# Design review: a minibinder against a response regulator receiver domain

## The starting design

The starting design is a 73-residue minibinder that lays two helices against a response regulator receiver domain-containing protein from Stappiaceae. All structures and binding changes described here are computed predictions, not laboratory observations.

Target sequence: MQVYIIEDDMAVSDALSVLLEELGHQTVCFDDGEAFLDAARPGAGDMVIVDLGLPGIGGEEVVRQLESEQNPARFIVISGRSRTMIDRSLPVSRDDIVVLRKPLSLPSLVAHLN

Starting binder sequence: MSEAEKVRLLQAFFRLFLEWLEEFRRENEGDEEDGEEGEEVIELLLRTFFRLARRYFPGFRSIEEVFRFLRQQ

This is the structural model for those sequences.
């Protein structure tokens, strides 16, 4: 599938990209949310992996903007914050957003990329 | 990108993969029945790390060379 990775840490984004390509996915990386929102048009069956700790517009705002446009892509949200704090900052209207905390569980990540 | 920046990036990849491996081992603590799955995850991580190392240092010919290089830093 096509996976969009929004992560400002190049070590993390490169590692995720190569890992997912080893698993047979196509990846596109963005190091900020504005560049992603300007350039990318995720479609049905696509996945967006977004770090909430982005500089500039935060990952929460990326999620909110795609939700407001009714974008059909699925989301995986990655954060080092507590689950309660993450849930308070994300749109409440989508119950299909996957939240993964750092440090990442590879089995959990891969299970959502089916 | 400078040589020093490439070395720091390679070290960051190594630390990240150790973190991912440790989290995987924590999740599978005491689960002997998934030994084959665990080997597949370790192999995936090593392949991924080796590809990343070669992206920035194309001269590495094996993962052992990468580990030797990192020990000298």
């Amino acid at each position: 599938m096509q996976v969009y990775i929004i992560e400002d840490d190049m070590a993390v984004s490169d590692a995720l990209s190569v890992l997912l390509e080893e698993l047979g996915h196509q990846t596109v990386c963005f190091d900020d949310g504005e560049a992603f929102l300007d350039a990318a048009r995720p479609g049905a069956g696509d996945m967006v992996i977004v770090d909430l700790g982005l500089p500039g517009i935060g990952g929460e705002e990326v999620v909110r903007q795609l939700e407001s446009e009714q974008n059909p892509a699925r989301f995986i949200v990655i954060s080092g914050r507590s689950r309660t704090m993450i849930d308070r900052s994300l749109p409440v209207s989508r119950d299909d957003i996957v939240v993964l905390r750092k440090p990442l569980s590879l089995p959990s990540l891969v299970a959502h990329l089916n | 990108m400078s040589e020093a920046e490439k070395v720091r990036l390679l070290q960051a990849f190594f630390r990240l993969f150790l973190e991912w491996l440790e989290e995987f081992r924590r999740e599978n603590e005491g689960d002997e029945e998934d030994g084959e799955e665990g080997e597949e995850v370790i192999e995936l991580l090593l392949r991924t790390f080796f590809r990343l190392a070669r992206r920035y240092f194309p001269g590495f010919r094996s993962i052992e060379e990468v580990f030797r290089f990192l020990r000298q830093q």

On the binder's first helix, Trp20 sits among target Ala15, Leu16, Leu104 and Leu106. Binder Leu9, Phe13 and Leu16 cover the target helix around Ala11, while binder Glu19, Glu23, Phe24 and Glu27 follow the target from Pro103 to Pro107.

On the binder's second helix, Leu44, Thr48 and Leu52 cover the nonpolar surface around target Val18 and Leu19. Binder Arg47, Arg51 and Arg55 form salt bridges along an acidic rim made of target Asp14, Glu21 and Glu22.

Each step mutates the best design so far, and all mutations are in the binder.

## Both helices and the target loop

Step 1, Ala12→Val + Leu44→Phe + Arg51→His + Leu52→Phe, sharply decreases predicted affinity. No reliable pose emerges, so only the old contacts offer clues. Histidine probably cannot keep the arginine's salt bridges to target Glu21 and Glu22, and the phenylalanines may crowd the target helix.

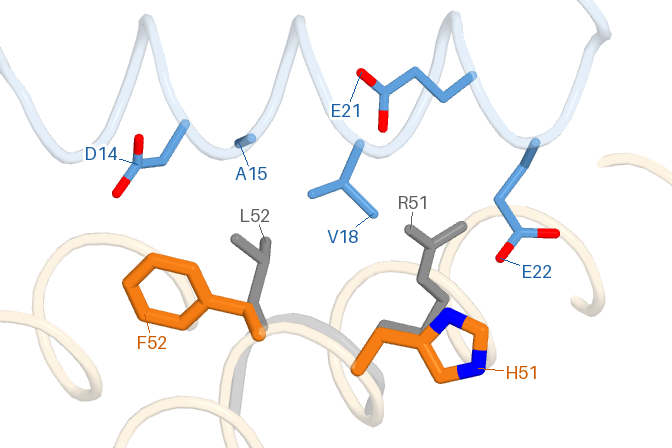
Leu52→Phe and Arg51→His, overlaid on the earlier pose near target Asp14, Val18, Glu21 and Glu22, with old side chains gray, new ones orange and target residues blue. Throughout, dashed lines are the polar contacts of just the one model drawn; the text follows the consensus of the predictions, so the two can differ.

Step 2 makes Glu19→Lys + Phe24→Tyr + Leu52→Ala + Tyr56→Trp, and the result is expected to be a much weaker binder. Its placement is uncertain. Alanine would cover less of target Ala15 and Val18, and tryptophan lacks the hydroxyl with which tyrosine can hydrogen-bond to target Asp14.

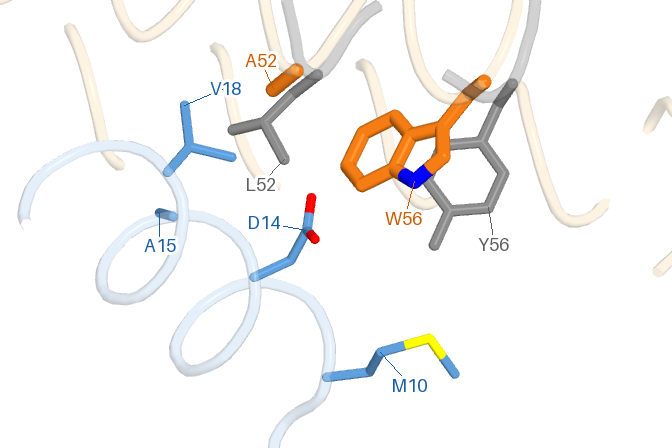
Leu52→Ala and Tyr56→Trp beside target Met10, Asp14, Ala15 and Val18.

In step 3, Glu19→Lys alone has a negative predicted effect. Lysine still rests against target Pro103, while binder Trp20 loses contact with target Ala15 and gains a hydrogen bond to the backbone of target Leu104. The charge reversal may unsettle the tryptophan's nonpolar fit.

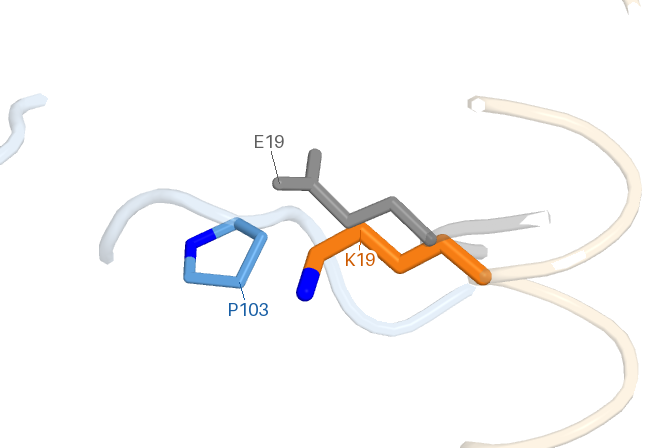
Glu19→Lys beside target Pro103.

## Around target Ala11, Asp14 and Ala15

With Phe13→Ile + Phe17→Tyr + Glu27→Asp + Leu52→Phe in step 4, the modelled interface deteriorates greatly. There is no dependable pose to inspect. The shorter aspartate might miss the hydrogen bond to target Ser105, but any of the mutations could contribute.

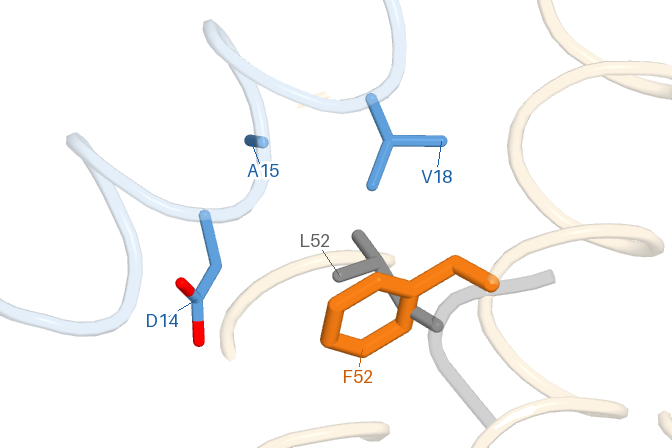
Leu52→Phe near target Asp14, Ala15 and Val18.

Step 5 takes Phe17→Tyr by itself, and predicted affinity decreases steeply. Binder Phe17 has no consistent target contact in the starting design, yet one added hydroxyl leaves the complex without a credible arrangement. This mutation could therefore be enough to account for step 4.

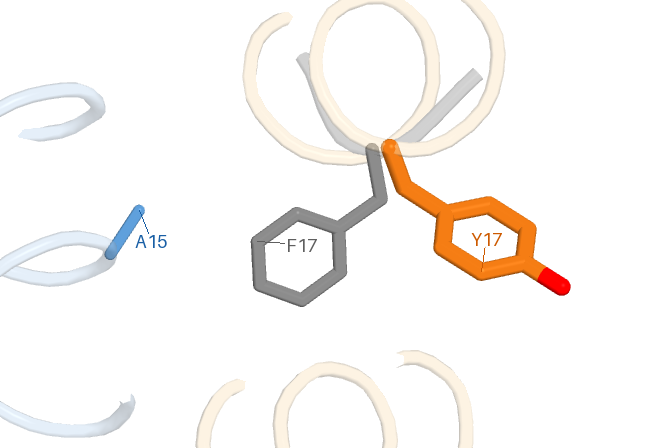
Phe17→Tyr near target Ala15.

Step 6, Phe17→Ser, has a strongly negative predicted effect, again with no trustworthy pose. A large and a small hydroxyl-bearing side chain both fare badly, suggesting that phenylalanine provides nonpolar support for the binder's helices.

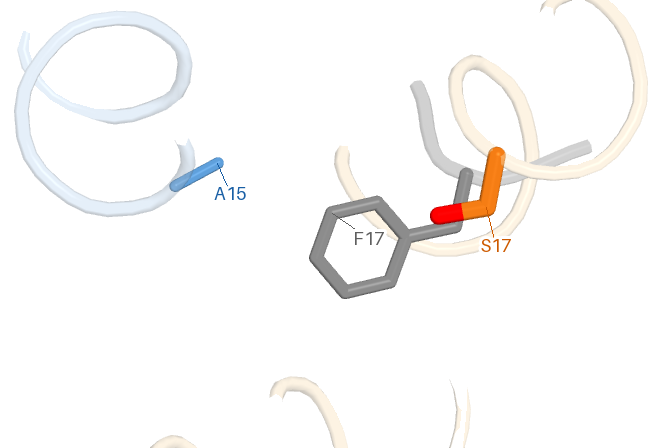
Phe17→Ser near target Ala15, with the variant overlaid on the earlier pose.

Step 7, Phe13→Glu, greatly increases predicted affinity and replaces the start as the best design so far. Phenylalanine lies against target Ala11 and Asp14; glutamate keeps the first contact but puts a negative charge near the aspartate. Elsewhere, binder Arg47 gains packing against target Glu22, and binder Arg55 against target Val18. The second helix may settle better, but the local contacts do not explain the gain, since like charges ordinarily repel.

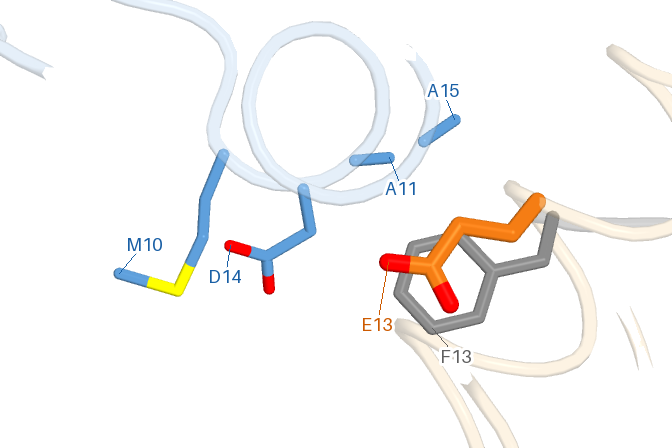
Phe13→Glu among target Met10, Ala11, Asp14 and Ala15.

## The nonpolar centre and its flanks

Step 8, Thr48→Val, leaves predicted affinity essentially unchanged and is not kept. Valine swaps a hydroxyl for a methyl, retains the contacts with target Val18 and Leu19, and also touches target Glu22. Shape seems to matter more here than the hydroxyl.

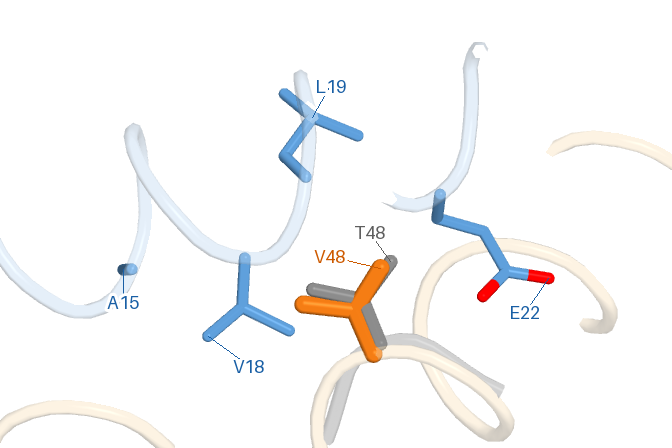
Thr48→Val facing target Ala15, Val18, Leu19 and Glu22.

Step 9 combines Glu19→Tyr + Trp20→Tyr + Glu23→Leu + Arg55→Ile and is expected to give a far weaker binder. The variant cannot be placed with confidence. Tyrosine may underfill the tryptophan's nonpolar site, although both glutamates against target Pro103 change too, as does the arginine against target Val18.

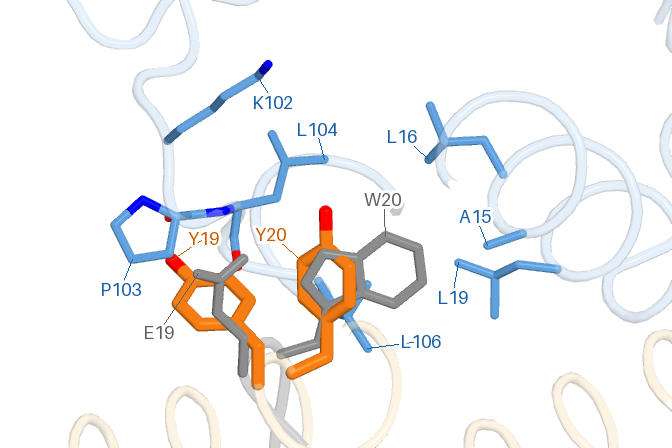
Trp20→Tyr and Glu19→Tyr, overlaid on the earlier pose near target Ala15, Leu16, Pro103, Leu104 and Leu106.

In step 10, Glu13→Lys + Glu32→Pro + Asp34→Gly + Thr48→Val makes the modelled interface deteriorate markedly. Lysine forms a salt bridge with target Asp14, but binder Leu9, Trp20 and Arg55 lose their packing against target Ala11, Leu104 and Val18, respectively. Valine alone is neutral, which points toward the lysine or the two loop mutations, though the latter make no steady target contact. A new salt bridge does not guarantee a better design.

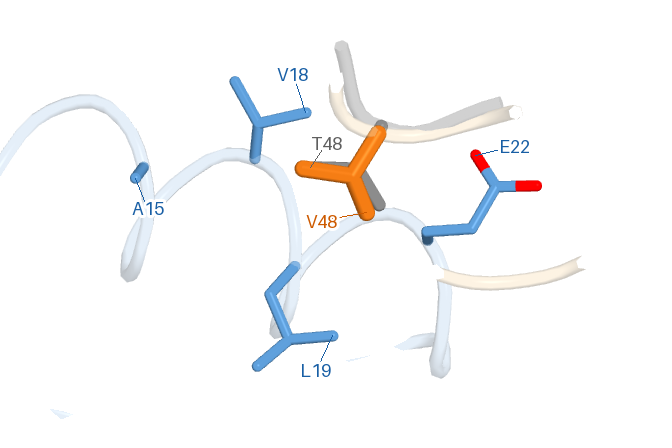
Thr48→Val near target Val18, Leu19 and Glu22.

For step 11, Glu19→Leu + Glu23→Leu + Thr48→Phe + Arg55→Asn, the predicted effect is strongly negative. No convincing pose results. Phenylalanine may be too large for the threonine's space against target Val18 and Leu19, and the leucines remove charge beside target Pro103.

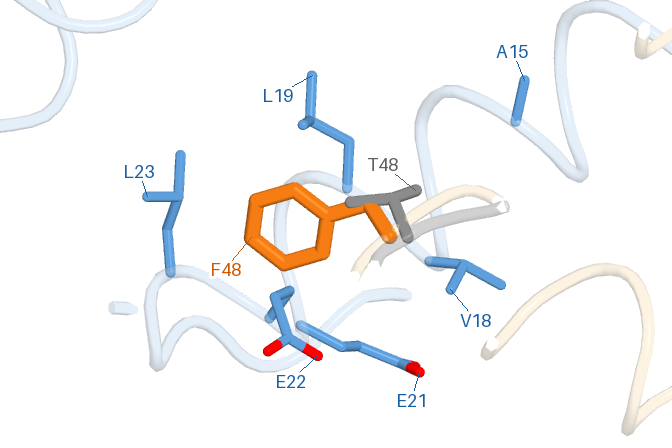
Thr48→Phe, overlaid on the earlier pose near target Ala15, Val18, Leu19 and Glu22.

Step 12 introduces Ala12→Pro + Phe17→Met + Glu23→Thr + Leu44→Ile, and predicted affinity decreases sharply. The pose is unresolved. Proline may disrupt the first helix, and methionine replaces a ring that touches target Ala15 in the best design so far. Isoleucine's different branching could also fit less well against target Leu19, Glu22 and Leu23.

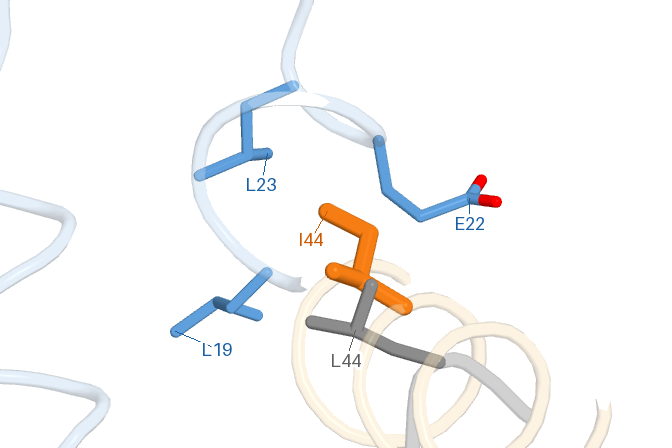
Leu44→Ile beside target Leu19, Glu22 and Leu23.

Step 13 introduces Leu16→Val + Glu23→Arg + Asp31→Arg + Thr48→Val, and the modelled interface improves, so all four are carried forward. Where binder Glu23 touches only target Pro103, arginine hydrogen-bonds to that residue's backbone and extends along target Leu104 and Ser105. Its length and ability to donate hydrogen bonds make it a plausible source of the gain, though no variant isolates it.

Binder Val16 keeps the contact with target Val12 and adds target Ala11. Binder Val48 preserves the threonine's contacts, and binder Arg31 has no steady partner on the target. The gain comes despite binder Leu9, Phe17 and Arg47 each giving up some packing.

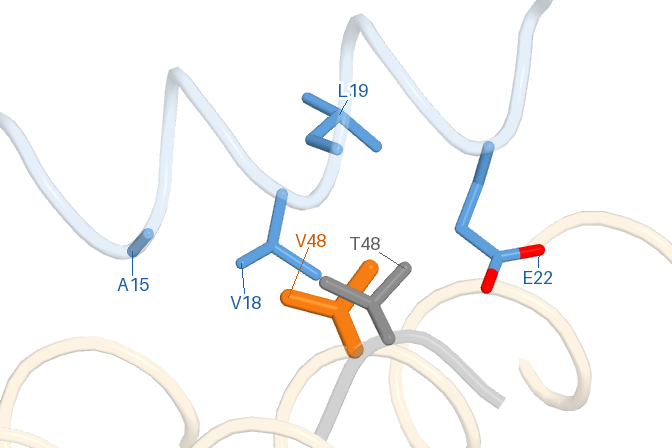
Thr48→Val with target Ala15, Val18, Leu19 and Glu22.

After Ala12→Leu + Val16→Ser + Leu44→Lys + Val48→Tyr in step 14, the design is expected to bind much more weakly. It adopts a different pose, with binder positions 12 and 16 moving from target Ala11 toward target Pro103. Tyrosine reaches target Ala15, Leu16 and Leu106, previously partners of binder Trp20, and lysine lacks the leucine's contact with target Leu19. Added bulk and lost nonpolar surface may together drive the shift.

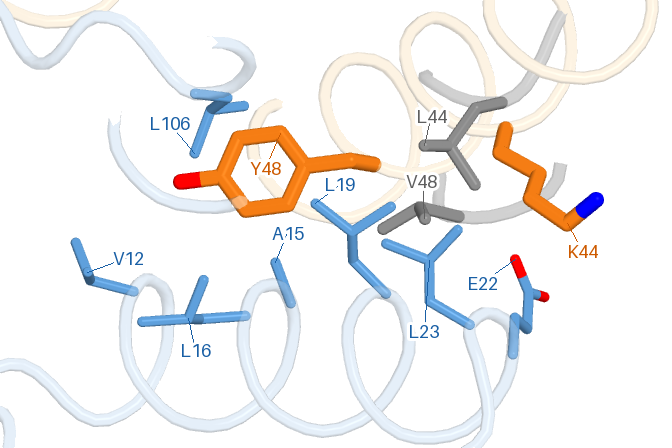
Val48→Tyr and Leu44→Lys near target Ala15, Leu16, Leu19, Glu22, Leu23 and Leu106.

## The target loop and the second binder helix

Step 15, Arg23→Gly + Glu27→Asp + Leu45→Met + Arg55→His, brings a large decrease in predicted affinity. The pose changes, and neither glycine nor aspartate holds the target, so the hydrogen bonds to target Pro103 and Ser105 disappear. Methionine meets target Leu19 and Pro107 instead of Leu106. Histidine gains a hydrogen bond to target Asp14, apparently too little to compensate for releasing the loop.

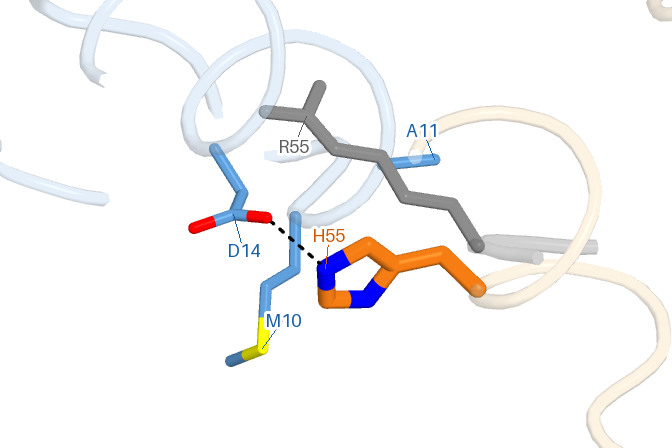
Arg55→His near target Met10, Ala11 and Asp14, with the old binder overlaid on the new pose.

Step 16, Phe49→Leu, has a roughly neutral predicted effect and is not kept. Neither side chain makes lasting contact with the target, and leucine presumably serves about as well within the binder.

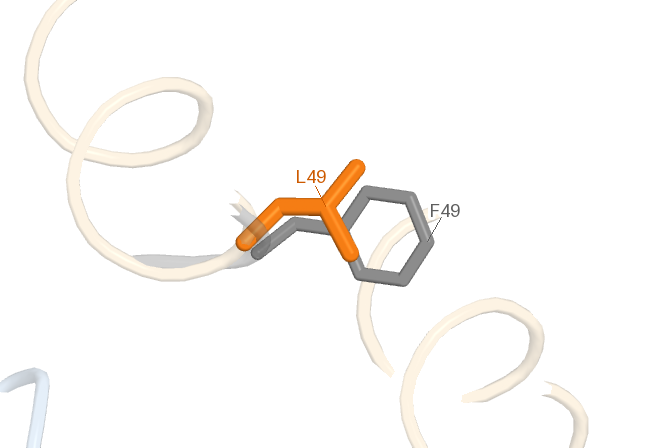
Phe49→Leu, with no target residue close enough to be drawn.

## What this target wants from a binder

The best design overall comes from step 13 and carries Phe13→Glu + Leu16→Val + Glu23→Arg + Asp31→Arg + Thr48→Val. Its interface is modelled with confidence, and its predicted affinity is far above that of the start.

Final binder sequence: MSEAEKVRLLQAEFRVFLEWLERFRRENEGREEDGEEGEEVIELLLRVFFRLARRYFPGFRSIEEVFRFLRQQ

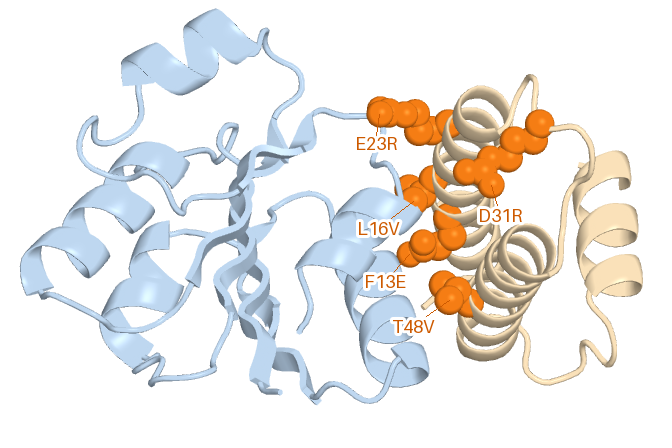
The whole final complex, with the target pale blue, the binder pale orange and side chains that differ from the start as orange spheres.

The predictions favor a nonpolar centre, with binder Trp20 between the target's helix and loop, and leucines at binder positions 44, 45 and 52. Binder position 48 suits a small branched residue, threonine or valine, over target Val18 and Leu19.

At the edges, the favored design holds the target loop with long hydrogen-bonding side chains, binder Arg23 and Glu27, and meets the acidic rim with binder Arg47 and Arg51. Glutamate at binder position 13 is the one improvement demonstrated in isolation, although its cause is unclear.

Within the binder, the predictions argue directly against tyrosine or serine in place of Phe17, and against lysine at position 19. Aromatic bulk at positions 44, 48 or 52, a smaller ring at 20, shorter side chains at 23 and 27, and proline in the first helix also look unfavorable, but that evidence comes only from combined mutations.